# Reading a minibinder's interface with a DsbA family protein

The binder covers a patch of a bacterial DsbA family protein where a helix bearing arginines and hydrophobic side chains lies beside several loops. It is a 65-residue minibinder that meets this surface with two helices.

Target sequence: MSLTPLVTSRDHQLGVADALVTLVEYGDYECPHCARAHPVVKEMQRRFGEHLRVVFRNFPLAQVHPFALHAAEAAECVAVHGGEDAFWRMHDALFEHQQDSPTSLADERLAAYAEAVGVDGALVVRDLANQAHLDRVREDFRGGVRSGVNGTPSFFVNGERYDGDWTDAEHFASVLGRAAKERGRSMTGMR

Starting binder: QRSEIDRLRREMDRLVRAMQRILDREERRGSESREDDREFEALWKRYQRAWGEFQRRDFYEDFRR

Predicted complex (target, then binder):
Amino acid sequence: MSLTPLVTSRDHQLGVADALVTLVEYGDYECPHCARAHPVVKEMQRRFGEHLRVVFRNFPLAQVHPFALHAAEAAECVAVHGGEDAFWRMHDALFEHQQDSPTSLADERLAAYAEAVGVDGALVVRDLANQAHLDRVREDFRGGVRSGVNGTPSFFVNGERYDGDWTDAEHFASVLGRAAKERGRSMTGMR
Amino acid sequence: QRSEIDRLRREMDRLVRAMQRILDREERRGSESREDDREFEALWKRYQRAWGEFQRRDFYEDFRR
């Protein structure tokens, strides 16, 4: 399954646009597997540095995860009002706090996490009430379905779905490294 | 137990393909329709229920290893 749509400037990206490897994650902030994957993705960022760009797209499983949709909307709210750096800090906080309590992602907690990253929590409350970012989240979700996402987390390496065991960091790193080498050969000027 | 995980995987794959067909129709037409939205929503609800069950069973299998 190939990634559709491809990454654009409207995506949340950490790293440089011309990185040899782009890793796209479709994820759900309330999904336990996504929280377990979070440190693995951070380790890949540490290992690959400027060669890896990470992109996160929303895929909330709202029927089984009661807070997932609002968590996704809150992260988008933070991005709009605080910028991309605030988005990525909020993104980290949502996964890091996921297991703190049964209500760790309830609206008042989402507002508090936004405050911690420099965004007025009242904006989160307002935007959730008005569904200000629902269309953005829905667009990510529909893109995930189009791309063949059938669970979370789902990873795409340079546009191709990663079907390997993401809990095996060495295997994950070897796949990323191979993709970087292939991209470098294709670009000819990078080798 | 693994046969149930495999059945759920196949069901989820089938539901995703059905949803993809709806999205392909919408793209060719250039617009959404109320009927397509209803069909998509019904498939998505079934998918989410299957995913919930798959996630619970897959976690149990990992724990046993």

All structures and binding changes here are computed predictions, not laboratory observations. Each step makes one or more swaps in the best design so far, called the reference, and is judged against it.

## L23P + F40M

Suppose we introduce L23P + F40M: what happens to binding? Predicted binding decreases, and the start remains the reference. Binder L23, in the first helix, rests on target R142, V145 and R146, while binder F40, in the second, lies against target F141 and V145. The variant has no reliable placement. Proline probably disrupts the helix, though methionine may contribute.

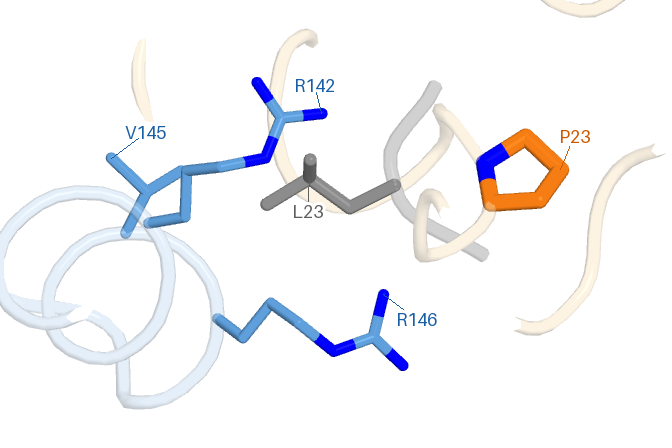
L23P beside target R142, V145 and R146, with the old side chain gray, the new one orange and target residues blue. These views use one predicted model apiece and draw its polar contacts as dashes; a bond that most other predictions lack is treated as absent in the text.

## W51Y + F54W

How does W51Y + F54W look for binding? Very promising: predicted binding improves greatly, and this becomes the reference. In the second helix, Y51 keeps the tryptophan's contacts with target L61 and G151 and adds V64. Position 54 makes no lasting contact before or after. Binder R9, Y47 and Q48 also form new hydrogen bonds, although E27 loses its salt bridge. The smaller ring may seat better among the loops, but neither swap is tested alone.

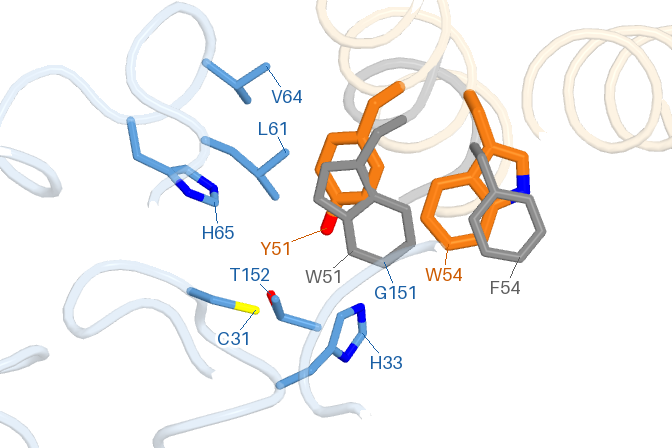
W51Y + F54W, with target residues including L61, V64 and G151.

## R9D

Is R9D a neutral change for binding? No, it is predicted to be detrimental, and is dropped. Binder R9, in the first helix, hydrogen-bonds to the backbone of target N150, whereas the short, negative aspartate finds no partner. Binder Y47 also loses its hydrogen bond to N150 and its contact with target L61, so the cost may come from this wider rearrangement.

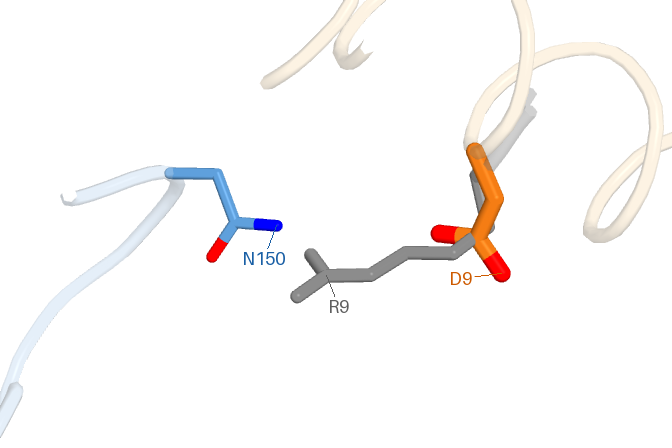
R9D beside target N150.

## R9K + F40L

What does R9K + F40L do to binding? Predicted binding falls, so the reference stands. Lysine keeps the positive charge but not the bond to target N150. Leucine at binder position 40 still touches target F141 but lets go of V145, perhaps because it covers less surface than an aromatic ring. Either swap could be responsible.

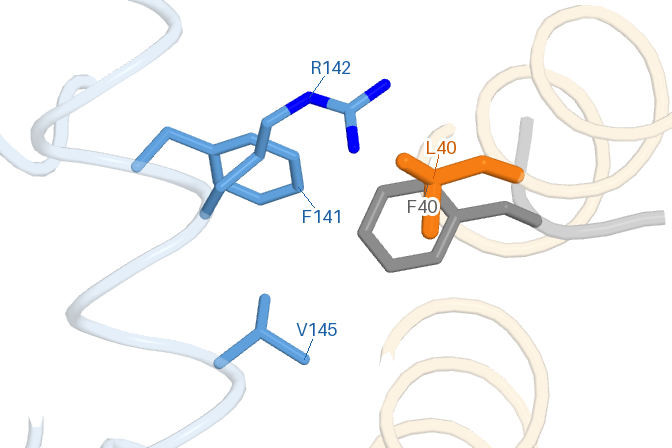
F40L with target F141, R142 and V145.

## F59L

What is the outlook for F59L? Unremarkable: predicted binding is about the same, and the swap is not kept. The binder's F59, in its tail loop, has no stable contact, while leucine settles against target P32 and H33. A new contact at the edge does not necessarily bring a gain.

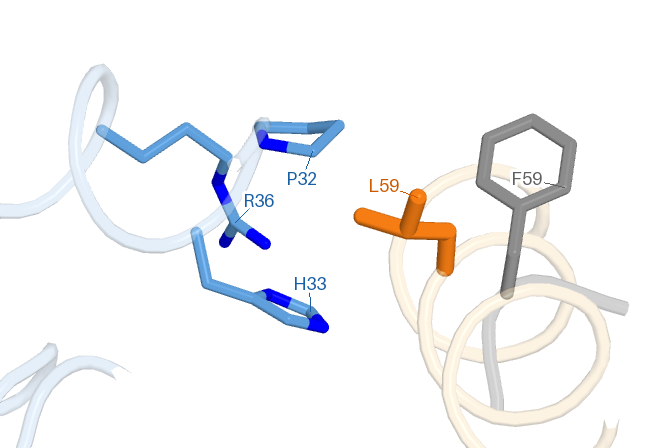
Binder F59L near target P32, H33 and R36, with the old binder overlaid on the new pose.

## Q20L

Does Q20L leave binding untouched? No, it is predicted to be highly detrimental, and is rejected. Binder Q20, in the first helix, both leans on target V145 and hydrogen-bonds to its backbone. With leucine, no dependable pose emerges. Leucine cannot donate that bond, which suggests that hydrophobic bulk alone is insufficient here.

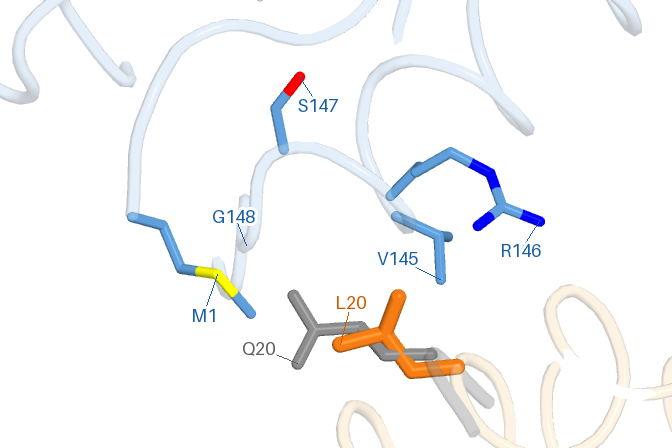
Q20L with target M1 and V145 through G148.

## I22V

If we make I22V, what happens to binding? Predicted binding increases, giving a new reference. Neither residue at this first-helix position holds a contact with the target. Elsewhere, binder M19 comes to rest on target V145 and binder V16 leaves target G148. Trimming a methyl group may adjust how the helix sits, but the contacts offer no clear explanation.

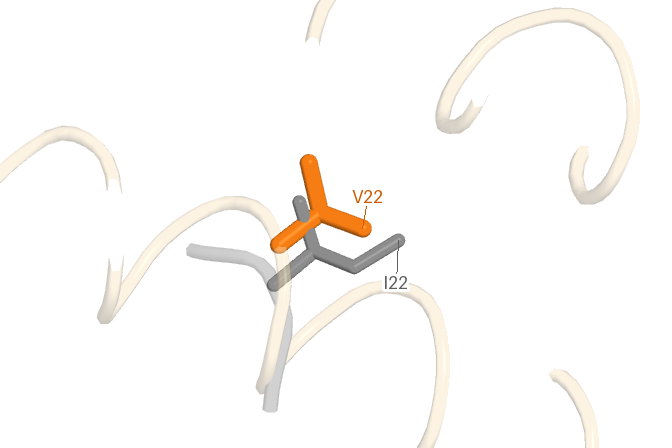
I22V, with no target residue close enough to draw.

## R9Q + Q20N

How does R9Q + Q20N fare? Very poorly: predicted binding deteriorates sharply, and the pair is discarded. Binder Q9 lacks arginine's bond to target N150. Binder N20 keeps the packing and backbone bond at target V145, but loses the bond Q20 makes to the R146 backbone in this reference. Asparagine may simply be too short, though the swaps cannot be separated.

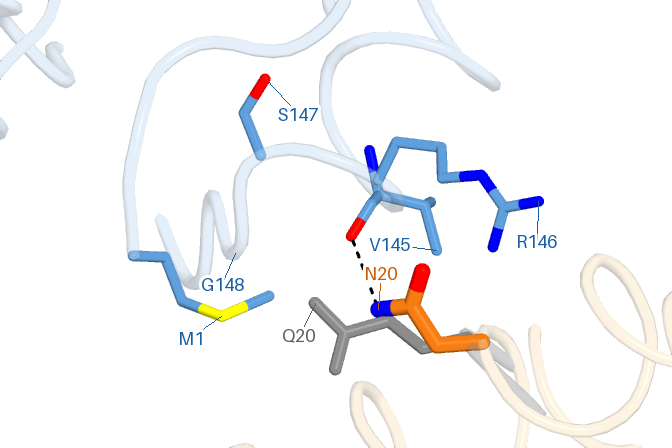
Q20N beside target M1 and V145 through G148.

## L23E + Q48K

Is L23E + Q48K neutral? No, predicted binding is much weaker, with no convincing pose, and the reference holds. Glutamate puts a charge where binder L23 covers target V145 and the neighboring arginines. Binder Q48, in the second helix, nestles against target L61 and Q63 and bonds to the A62 and Q63 backbone. Lysine can donate hydrogen bonds but cannot accept them, so both sites plausibly suffer.

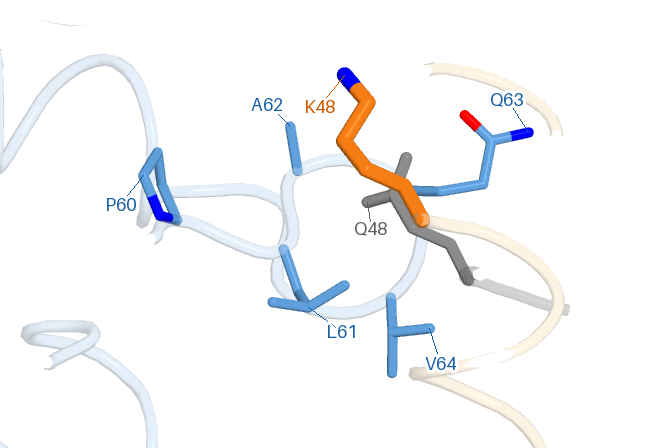
Q48K with target P60 through V64.

## D13N + Y47R

What follows from D13N + Y47R? Predicted binding drops steeply, and neither swap stays. Binder D13, in the first helix, hydrogen-bonds to target N150. Binder Y47, in the second, touches target L61 and bonds to N150 and the G151 backbone. The variant cannot be placed with confidence. Removing one charge and replacing a ring with another charge may unsettle the fit around N150.

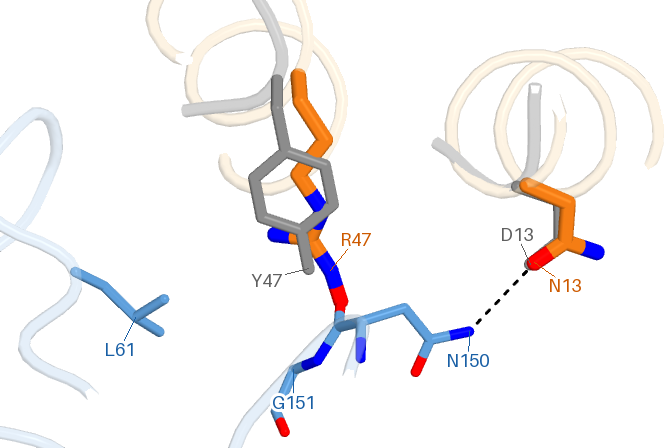
D13N + Y47R with target L61, N150 and G151.

## R9T + Y47F

How are the prospects for R9T + Y47F? Promising: predicted binding improves, and the pair enters the reference. Binder T9 makes no lasting contact. Binder F47, lacking the hydroxyl, gives up tyrosine's hydrogen bonds and L61 contact and lies against target N150 instead. The bonds from R9 and Y47 are thus dispensable in this combination. A nonpolar ring may suit the site, but the credit cannot be divided.

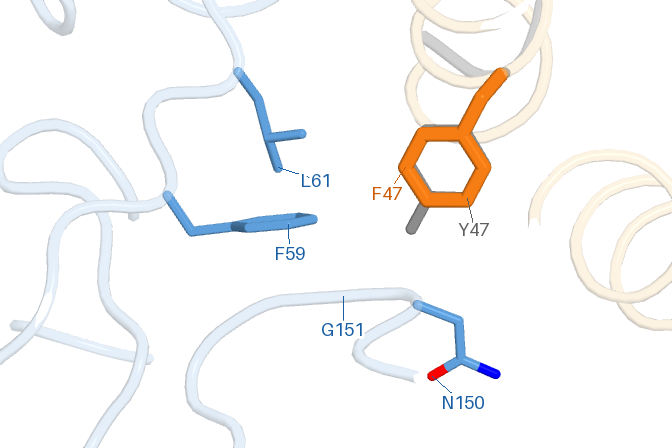
Y47F with target F59, L61, N150 and G151.

## E26D + F40M

Can E26D + F40M pass without affecting binding? No, the predicted harm is large, and both are dropped. Binder E26, in the first helix, forms a salt bridge with target R142, and binder F40 now contacts target F141, R142 and V145. No trustworthy pose remains. Aspartate's shorter reach or methionine's lack of a flat ring could explain it.

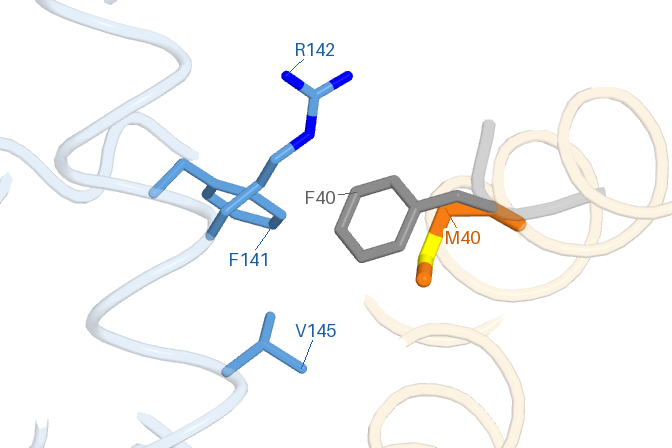
F40M with target F141, R142 and V145.

## R65Q

With R65Q, what happens to binding? Predicted binding stays roughly put, as does the reference. The binder's last residue has no persistent target contact in either form. A salt bridge between binder E41 and target R138 disappears at little apparent cost.

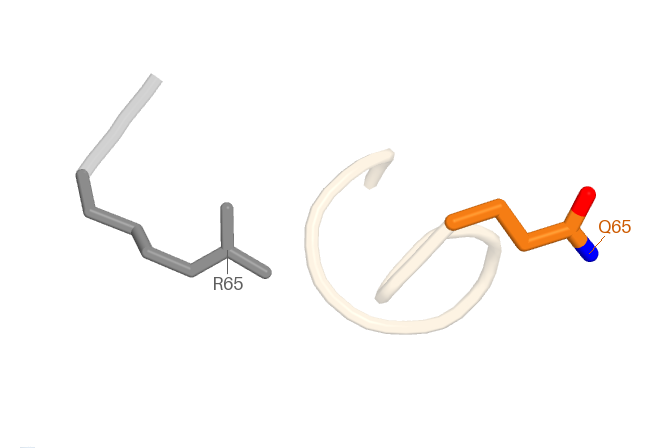
R65Q, with the old binder overlaid on the new pose and no target residue near enough to draw.

## F47N + D58S

How does F47N + D58S look? Very poor: predicted binding worsens greatly, and the pair is set aside. The binder shifts to a different pose. Where F47 lay on target N150, asparagine only grazes P60, A62 and Q63. In the binder's tail, serine loses D58's faint contact with target H33. Losing the ring is the likelier cause, though this is not isolated.

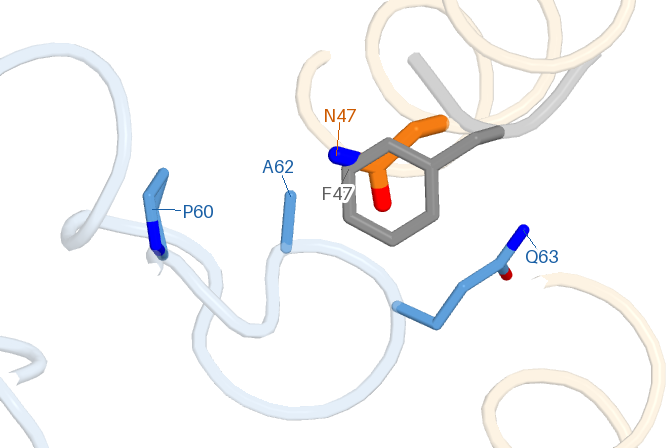
F47N near target P60, A62 and Q63, with the old binder overlaid on the new pose.

## F40W + Q55H

Is F40W + Q55H a neutral change? No, it is predicted to be very damaging, and is not kept. Binder W40 retains target F141 and V145 but loses R142, and binder W44 parts from target F59. In the second helix, Q55 only brushes target P32, V64 and H65, while histidine sits on P32. The larger ring at 40 may crowd its neighbors, but histidine could share the blame.

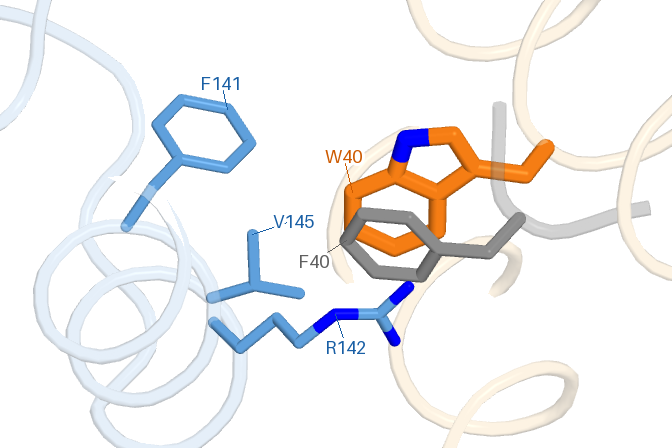
F40W with target F141, R142 and V145.

## E26A + Y51D

What becomes of binding with E26A + Y51D? It is predicted to decrease sharply, leaving the reference unchanged. Alanine cannot make binder E26's salt bridge to target R142, and aspartate puts a charge where binder Y51 covers target L61 and G151. The model finds no secure pose, and either loss could account for that.

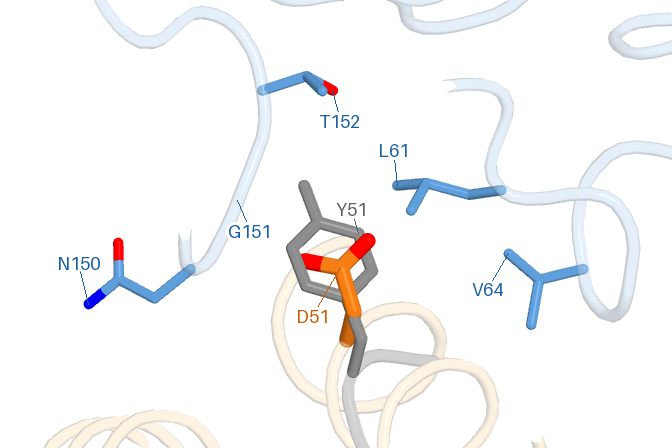
Y51D with target L61, V64 and N150 through T152.

## I5L + W44N

How does I5L + W44N look for binding? Promising: predicted binding improves, and this becomes the reference. Position 5, in the first helix, stays clear of the target. In the second helix, W44 touches target F59 and F141, while asparagine keeps only F141. Binder F47 now reaches target L61, and binder Q55 and D58 hydrogen-bond to target H65 and H33, respectively. Removing bulk may let the helix resettle, though I5L may also contribute.

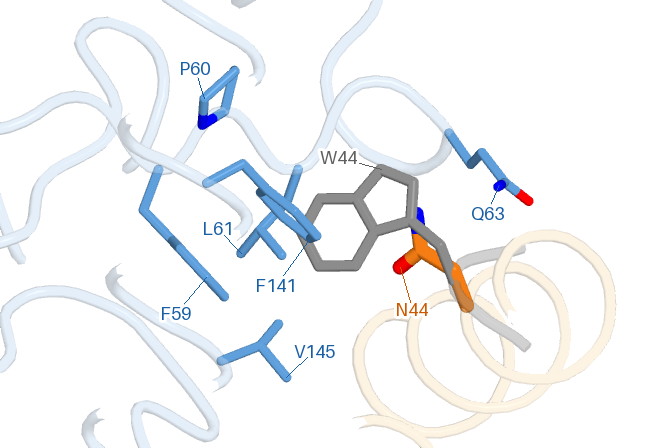
W44N with target residues including F59, L61 and F141.

## The resulting design

The best design carries I5L + R9T + I22V + W44N + Y47F + W51Y + F54W. It has a confidently modelled interface and is predicted to bind far better than the start.

Final binder: QRSELDRLTREMDRLVRAMQRVLDREERRGSESREDDREFEALNKRFQRAYGEWQRRDFYEDFRR

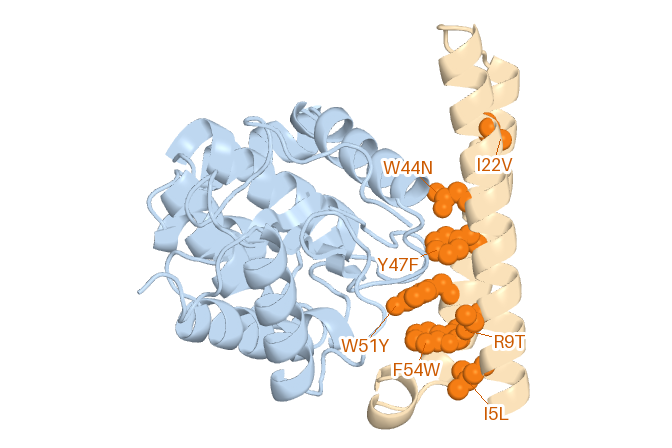
The final complex, with the target pale blue, the binder pale orange and changed side chains as orange spheres.

## What this target wants from a binder

Along the target's helix, the predictions favor hydrophobic cover of F141 and V145 from binder M19, L23 and F40. They also favor glutamine at binder position 20 to reach the backbone, and glutamate at 26 to pair with target R142.

Among the target's loops, they favor aromatic rings at binder positions 47 and 51, against target L61, N150 and G151. Binder D13 and Q48 supply hydrogen bonds to target N150 and the A62–Q63 backbone, with binder Q55 and D58 bonding at the edge. Position 44 need not be bulky, and the tail tolerates change at 59 and 65.

The predictions argue against leucine at binder position 20 and aspartate at 9. From paired swaps, and so less firmly, they also discourage proline or charge at 23, replacing F40 or Q48, shortening Q20 or E26, and exchanging the rings at 47 and 51 for nonaromatic polar side chains.